A binder for RsmD, the 16S rRNA (guanine(966)-N(2))-methyltransferase from Bacilli bacterium, faces a mixed chemical problem. Acidic and basic side chains, exposed backbone and hydrophobic patches all share one site, and covering a polar group costs energy unless the binder replaces the water it displaces.

The target sequence was: MRIIAGDFKGRTIKTIKGLSTRPTLDKVREALFNILGQYFDGGVALDLFAGSGALGIEALSRGMEKCIFVDVNYEAIKMIKENLKNLGIDSCEVIKNDAIKALDGSLKGYQFDLVFLDPPYKKNLIDTILQKLIDNNLLKKDATIVVESSKEESFMENYKSLVFQKAYVYGITKLSIYKNVGDDYD

The starting minibinder, 64 residues long, was: QVVNPNSSEYGEFALMLMLRTIVRRSDGDPELEARMIREVAEDVGLSEEEVRRLVREARKIYGQ

This is the structural model for those sequences.
Amino acid sequence: MRIIAGDFKGRTIKTIKGLSTRPTLDKVREALFNILGQYFDGGVALDLFAGSGALGIEALSRGMEKCIFVDVNYEAIKMIKENLKNLGIDSCEVIKNDAIKALDGSLKGYQFDLVFLDPPYKKNLIDTILQKLIDNNLLKKDATIVVESSKEESFMENYKSLVFQKAYVYGITKLSIYKNVGDDYD
Amino acid sequence: QVVNPNSSEYGEFALMLMLRTIVRRSDGDPELEARMIREVAEDVGLSEEEVRRLVREARKIYGQ
């Protein structure tokens, strides 16, 4: 799969075997462009349930200084490390752990500017993770959280300073955008 | 804000995200998986068999 933009534009990363075929997409939405069409001026990203790390790597290519990758799957961790090595990236952390344990433990002390979140289906898991991001003080003010789900799913809209902004539907997939707005209204 | 997308440079990312959605959100529900495979195949212009093969590969990375 090819990196779309930024410092690593056109470089290939490993993802799903056989994905290198370029399909024609009649229904592609600019949800990815609104998220991945941005450039960042530093900051720290979290790719939670990272898989191949493609979203975190794209964010790094577009100016994120650091990304923390978390996944429980050994094959995913191996692939993330290979992709980072092939790109010459040595400033990131790759954590093999359960996401909830990471949020309650090894991620403490970080404050993220950008979070990608693609958990497995489980009742209330997305809401639980959104609450932990806030309650464990893991988000910078104005941090963006991107949640991947099926198009029929619904989640909490607000939790303390965390506020739902918008959703983009993309085939069977929905990307829901949240922002940590902080106390700017004072 | 919804904007009409330019598809060709995001096609692989879009397909990757849809394959992740199938693996992550249809687990344990063969009827839902089959429906999602059909929808993705139609959306991206691939056969259902080809999408099913990609789902098998995706499960190695995105599976529980």
């Amino acid at each position: 799969m090819r990196i779309i933009a930024g410092d690593f534009k056109g470089r290939t990363i490993k993802t799903i075997k056989g994905l290198s075929t370029r399909p024609t997409l009649d229904k592609v939405r600019e949800a990815l462009f609104n998220i991945l069409g941005q450039y960042f001026d530093g900051g720290v990203a979290l790719d939670l349930f990272a898989g191949s790390g493609a979203l975190g790597i794209e964010a790094l290519s577009r100016g994120m200084e650091k990304c923390i990758f978390v996944d429980v799957n050994y094959e995913a961790i191996k692939m993330i490390k290979e992709n980072l090595k092939n790109l010459g990236i040595d400033s990131c952390e790759v954590i093999k752990n359960d996401a909830i344990k990471a949020l309650d433990g090894s991620l403490k002390g970080y404050q993220f500017d950008l979070v990608f979140l693609d958990p497995p289906y489980k009742k209330n898991l997305i809401d639980t993770i959104l609450q932990k991001l806030i309650d464990n003080n893991l988000l910078k003010k104005d941090a963006t959280i991107v949640v991947e789900s099926s198009k029929e799913e619904s989640f909490m809209e607000n939790y303390k300073s965390l506020v739902f902004q918008k959703a983009y539907v993309y085939g069977i997939t929905k990307l829901s955008i949240y922002k940590n707005v902080g106390d700017d209204y004072d | 804000q919804v904007v009409n997308p330019n598809s060709s440079e995001y096609g692989e990312f879009a397909l990757m995200l849809m394959l992740r959605t199938i693996v992550r959100r249809s687990d344990g529900d063969p009827e839902l998986e089959a429906r999602m495979i059909r929808e993705v195949a139609e959306d991206v212009g691939l056969s259902e068999e080809e999408v099913r093969r990609l789902v098998r590969e995706a499960r190695k990375i995105y599976g529980q």

All structures and effects on binding described here were computed, not measured. In the starting model, the binder's first helix made most of the contacts, with its second and third helices adding more. Each variant was built on the running best, initially this design.

The first variant changed arginine 24 to asparagine in the first helix and glycine 63 to isoleucine in the tail. Arg24 had formed salt bridges with target Asp71 and Asp118, and the Gly63 backbone had hydrogen-bonded to target Asn73. Predicted binding was reduced. Asn24 still hydrogen-bonded to Asp118, but both salt bridges vanished, and Ile63 only grazed Asn73. Lost charge pairing or the loosened tail could have been responsible.

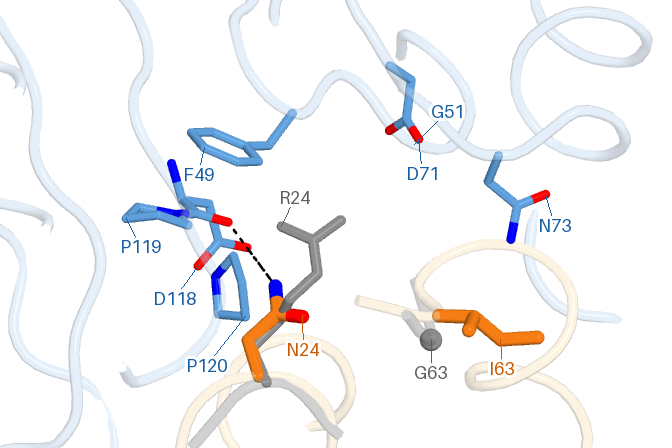
Arginine 24 to asparagine and glycine 63 to isoleucine near target Asp71, Asn73 and Asp118, with old side chains gray, new ones orange and target residues blue. The close-ups each come from a single predicted structure, whose polar contacts are dashed; some don't hold up in repeat predictions, and the text doesn't count them.

Next came serine 7 to alanine and phenylalanine 13 to aspartate. Ser7, in a loop, had no lasting contact, while Phe13, in the first helix, lay against hydrophobic target residues including Ile4, Leu32 and Leu55. The calculation favored the pair, which became the running best. Ala7 remained free, but the binder shifted, and Asp13 formed a salt bridge with target Arg29 and a backbone hydrogen bond with target Asp26. These polar links may have outweighed both the lost packing and the repulsion from Asp26.

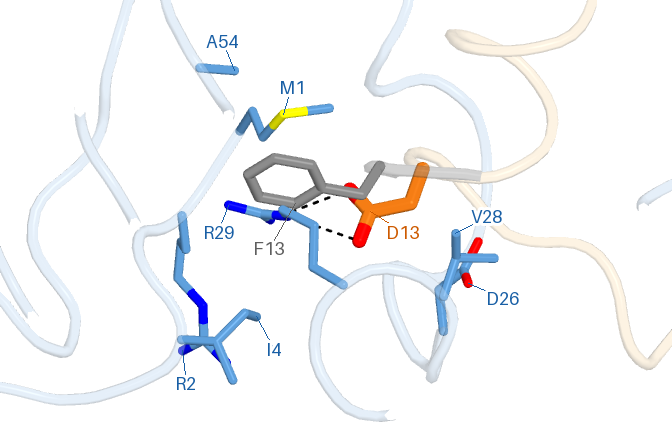
Phenylalanine 13 to aspartate, with target Ile4, Asp26, Val28 and Arg29.

Leucine 17 to glutamate and arginine 25 to leucine both altered the first helix. Leu17 had touched target Val28 and Thr173; Arg25 had paired with target Glu153 and bonded to the backbone of Pro119 and Pro120. This variant was predicted to bind far more weakly. Glu17 sat near the target's acidic Asp118 and Glu148, probably repelling them, while Leu25 kept only packing contacts.

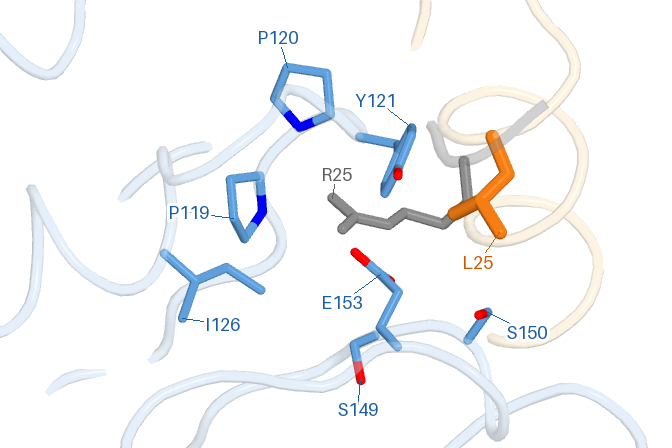
Arginine 25 to leucine, with target Pro119, Pro120, Tyr121 and Glu153.

Another variant combined arginine 24 to tyrosine with arginine 25 to lysine. Between them, the arginines had engaged target Asp71, Asp118, Glu153 and nearby backbone. The result was strongly disfavored by the calculation. Lys25 preserved the Glu153 salt bridge but lost the bond to target Pro120, and Tyr24 packed in place without any salt bridge. Filling this acidic region was apparently no substitute for arginine's charge and multiple hydrogen-bond donors.

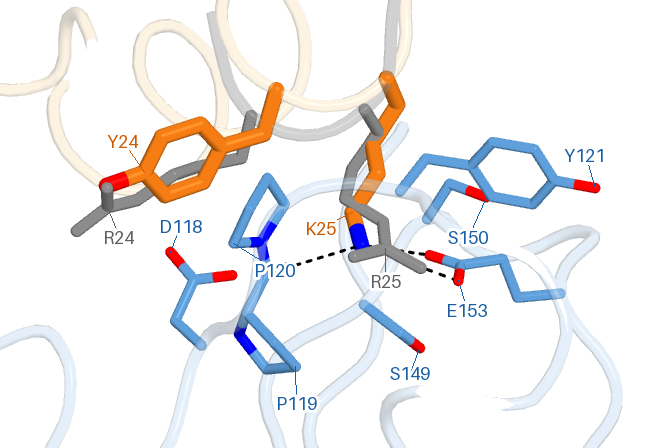
Arginine 24 to tyrosine and arginine 25 to lysine, with target Asp118, Tyr121 and Glu153.

Aspartate 13 to arginine was paired with glutamate 39 to aspartate in the second helix. The old residues had formed salt bridges with target Arg29 and Lys151, respectively. Predicted binding fell sharply. Arg13 found a different partner in target Glu58, and the shorter Asp39 no longer reached Lys151. The new pairing seemingly could not replace the original ones.

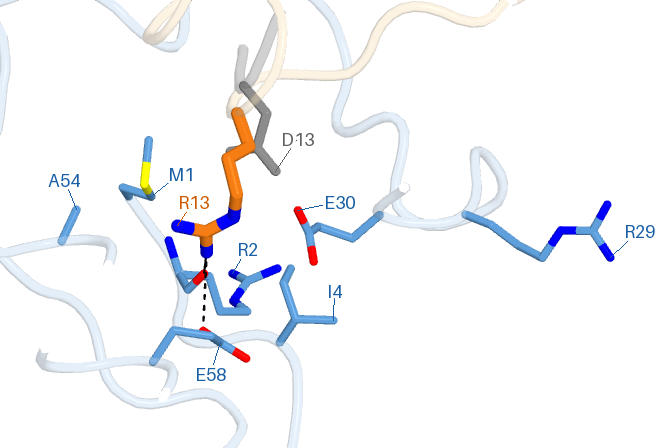
Aspartate 13 to arginine, with target Met1, Arg29, Glu30 and Glu58.

In the second helix, glutamate 42 to arginine accompanied valine 44 to threonine. Glu42 had no regular partner, and the Val44 backbone bonded to target Arg22. Predicted binding was essentially unchanged, so the running best stood. Arg42 also went unpartnered, and Thr44 kept the backbone bond, which plausibly depended little on the side chain.

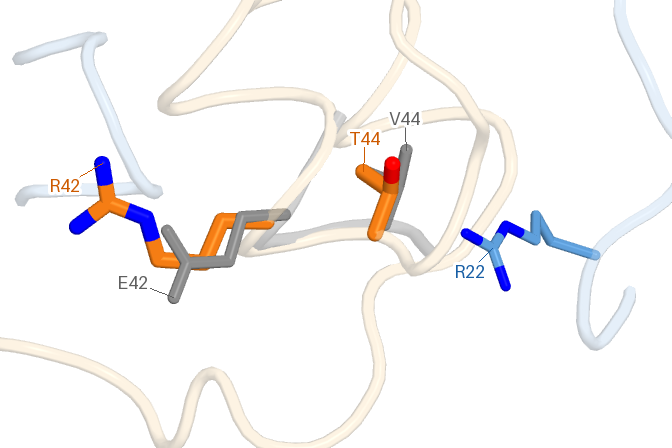
Valine 44 to threonine and glutamate 42 to arginine, with target Arg22.

Proline 5 to valine and aspartate 27 to proline altered loop residues that had made no persistent target contact. Together they were predicted to improve binding, and both were carried forward. Val5 rested on target Tyr170 and made a backbone hydrogen bond with Val169, while binder Val3 paired likewise with target Ala167. Valine has the backbone NH that proline lacks, which may have helped this segment line up along the target strand. Pro27 stayed off the interface, though it could have stiffened its loop.

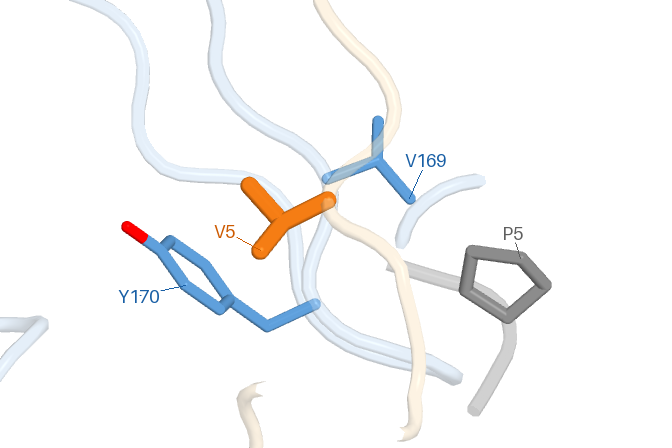
Proline 5 to valine beside target Val169 and Tyr170, with the old binder overlaid on the new pose.

Glutamate 12 to lysine was then tested with tyrosine 62 to glutamine. In the first helix, Glu12 had touched target Leu19 and Thr24, close to Asp26; in the third, Tyr62 had contacted target Gly51 and bonded to Ser52. The calculation disfavored this variant. Lys12 moved toward target Ser20 and Arg22, Gln62 traded its contacts for a backbone bond to target Asn73, and binder Arg24 lost hydrogen bonds to the target backbone. Those losses may have exceeded any relief of repulsion.

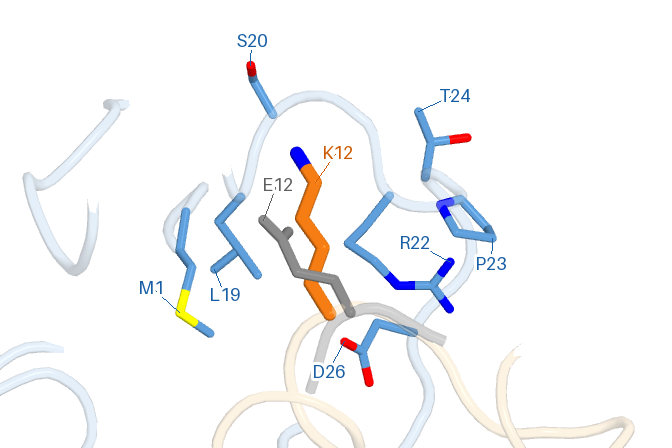
Glutamate 12 to lysine, with target Leu19, Ser20, Arg22 and Asp26.

Glutamate 12 to leucine came with methionine 18 to leucine. Glu12 again started beside target Leu19 and Thr24, while Met18, on the same helix, covered target Tyr170, Gly171 and Ile172. Much weaker binding was predicted. Both leucines made only glancing contacts, and binder Leu17 lost its backbone bond to target Thr173. A branched side chain may have followed this surface less well than flexible methionine, although neither change was tested alone.

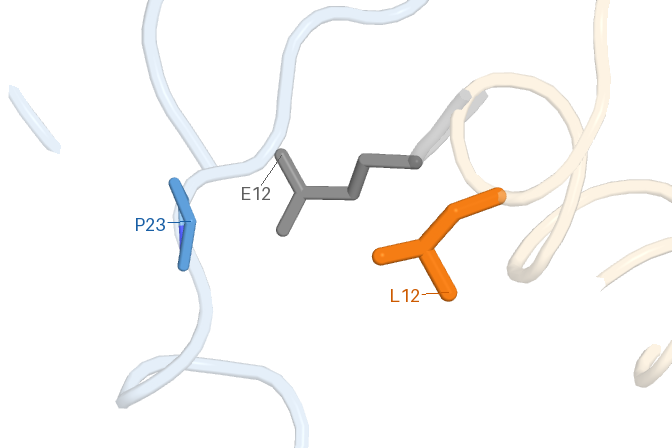
Glutamate 12 to leucine near target Pro23, with the old binder overlaid on the new pose.

The next changes were leucine 17 to tyrosine and isoleucine 61 to leucine. Leu17 had nestled among target residues including Val28, Tyr170 and Leu175; Ile61, in the third helix, had touched target Gly51, Glu75, Ala76 and Met79. They were predicted to impair binding. Tyr17 exchanged Tyr170 for target Leu55, while Leu61 shifted toward target Thr15 and Ile16 and lost its backbone bond to Asn73. Shape probably mattered here as well as hydrophobicity.

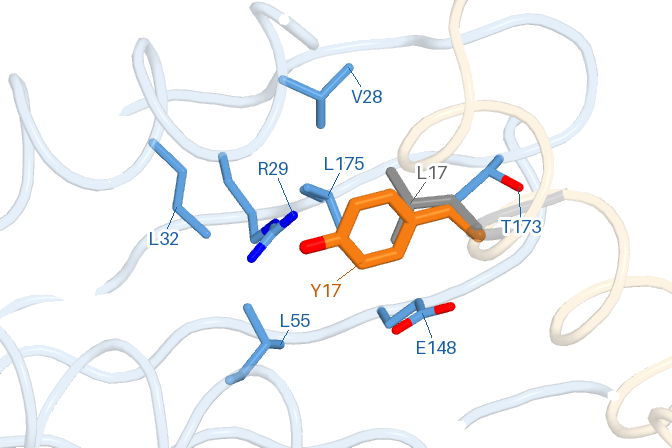
Leucine 17 to tyrosine, with target Val28, Leu55, Thr173 and Leu175.

Glutamate 12 to arginine and aspartate 13 to glutamine replaced two acids lying near target Asp26, with Asp13 also bridging to Arg29. Predicted binding was greatly reduced. Arg12 bonded to the backbone of target Ser20, and Gln13 left Arg29 for target Met1 and Ile4. As with the earlier arginine at position 13, losing the Arg29 pairing was a likely contributor.

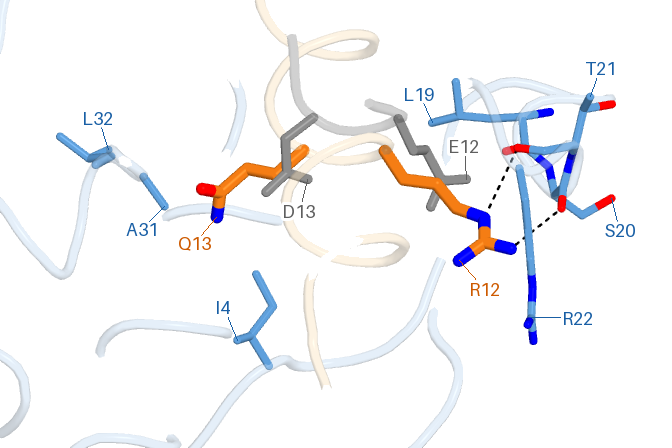
Aspartate 13 to glutamine and glutamate 12 to arginine, with target Ile4, Leu19 and Ser20.

Glutamate 12 to phenylalanine was combined with arginine 24 to leucine. Glu12 had lain against target Leu19 and Thr24, while Arg24 held target Asp118 and the backbone of Phe49. The calculation heavily disfavored the combination. Phe12 touched target Met1 and Leu19; Leu24 kept its packing and a backbone bond to target Tyr121, but no side-chain polar links. This again suggested a cost to leaving Asp118 without arginine's charge.

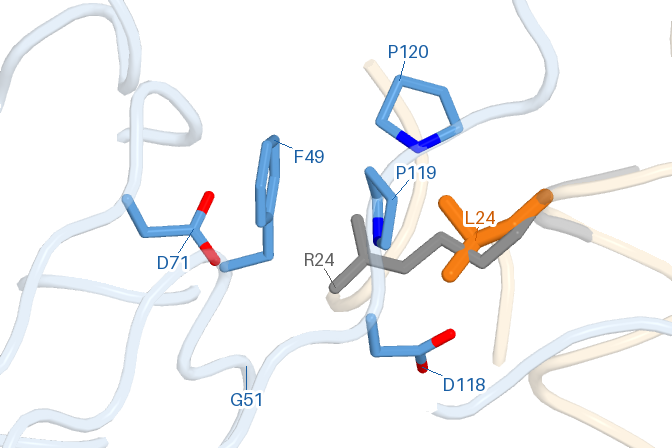
Arginine 24 to leucine, with target Phe49, Asp71, Asp118 and Pro120.

Valine 5 to leucine and alanine 58 to serine followed. Val5 had adjoined target Val169 and Tyr170, and Ala58, in the third helix, had touched target Ile16. The variant was predicted to bind more weakly. Both new residues kept those contacts, leaving no clear local explanation, although binder Leu17 lost some packing and binder Tyr62 lost its bond to target Ser52.

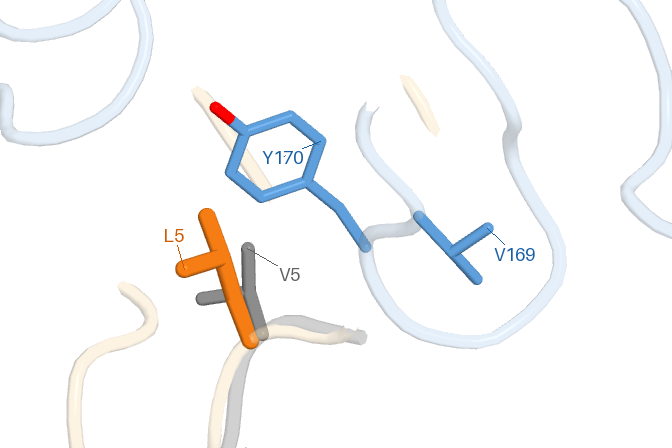
Valine 5 to leucine, with target Val169 and Tyr170.

Tyrosine 10 to leucine was tried with methionine 36 to tryptophan. Loop residue Tyr10 had contacted target Tyr170 and bonded to the Gly171 backbone, while Met36, in the second helix, leaned on target Ile172. Predicted binding stayed about level, and neither change was kept. Leu10 retained only Tyr170, whereas Trp36 added target Ser150. Loss and gain may have cancelled, or both may have been minor.

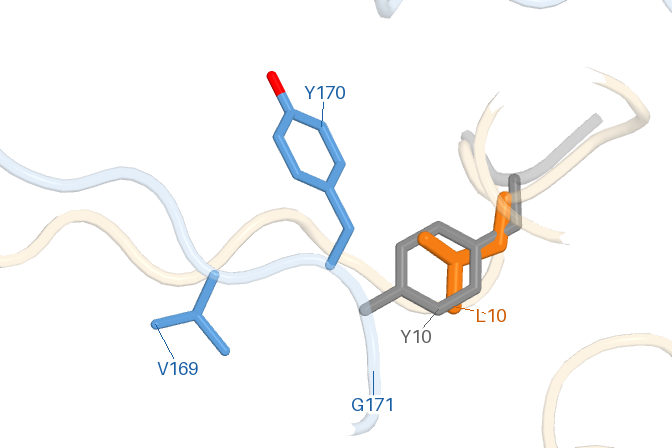
Tyrosine 10 to leucine, with target Val169, Tyr170 and Gly171.

Asparagine 4 to tyrosine and asparagine 6 to proline flanked binder Val5. Asn4, in a short strand, had just brushed target Val169, and loop residue Asn6 had no stable contact. This variant was predicted to bind more tightly and became the running best. Tyr4 settled against Val169, Pro6 remained unengaged, and the backbones of binder Glu12 and Asp13 gained bonds to target Asp26. Better packing and a more rigid loop could each have contributed.

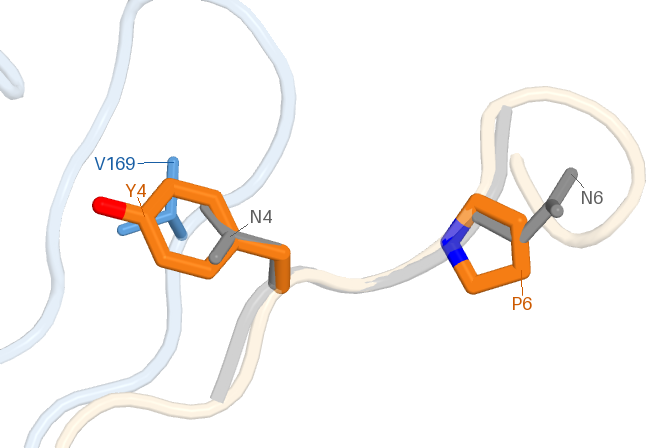
Asparagine 4 to tyrosine and asparagine 6 to proline, with target Val169.

That variant was the best overall, with a confidently modelled interface and predicted binding far better than at the start. It carried asparagine 4 to tyrosine, proline 5 to valine, asparagine 6 to proline, serine 7 to alanine, phenylalanine 13 to aspartate and aspartate 27 to proline.

Its sequence was: QVVYVPASEYGEDALMLMLRTIVRRSPGDPELEARMIREVAEDVGLSEEEVRRLVREARKIYGQ

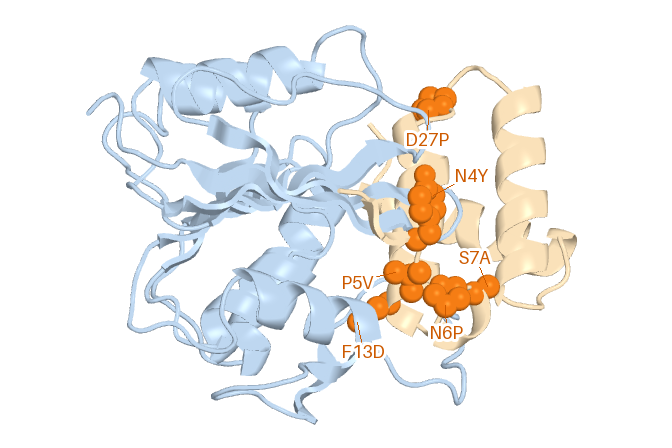
The whole final complex, with the target pale blue, the binder pale orange and side chains that differ from the start as orange spheres.

Because changes came in pairs, preferences at single positions remained inferences. The predictions favored a first helix with matched charges: Arg24 at target Asp118, Arg25 at target Glu153 and Asp13 at target Arg29. Binder Arg20, never varied, also bridged to target Asp118 and Glu148. Around these, the models favored well-fitted hydrophobic side chains, with Leu17 and Met18 near target Tyr170 and Ile61 near target Ala76, plus Tyr62 bonding to target Ser52. At binder positions 3 to 5, they favored strand-forming residues such as valine and tyrosine running along target Ala167 to Tyr170.

By the same predictions, the things to avoid were neutral replacements for Arg24 or Arg25, an acid at position 17, loss of the acids at positions 12 and 13, and the assumption that a similar side chain would fit equally well.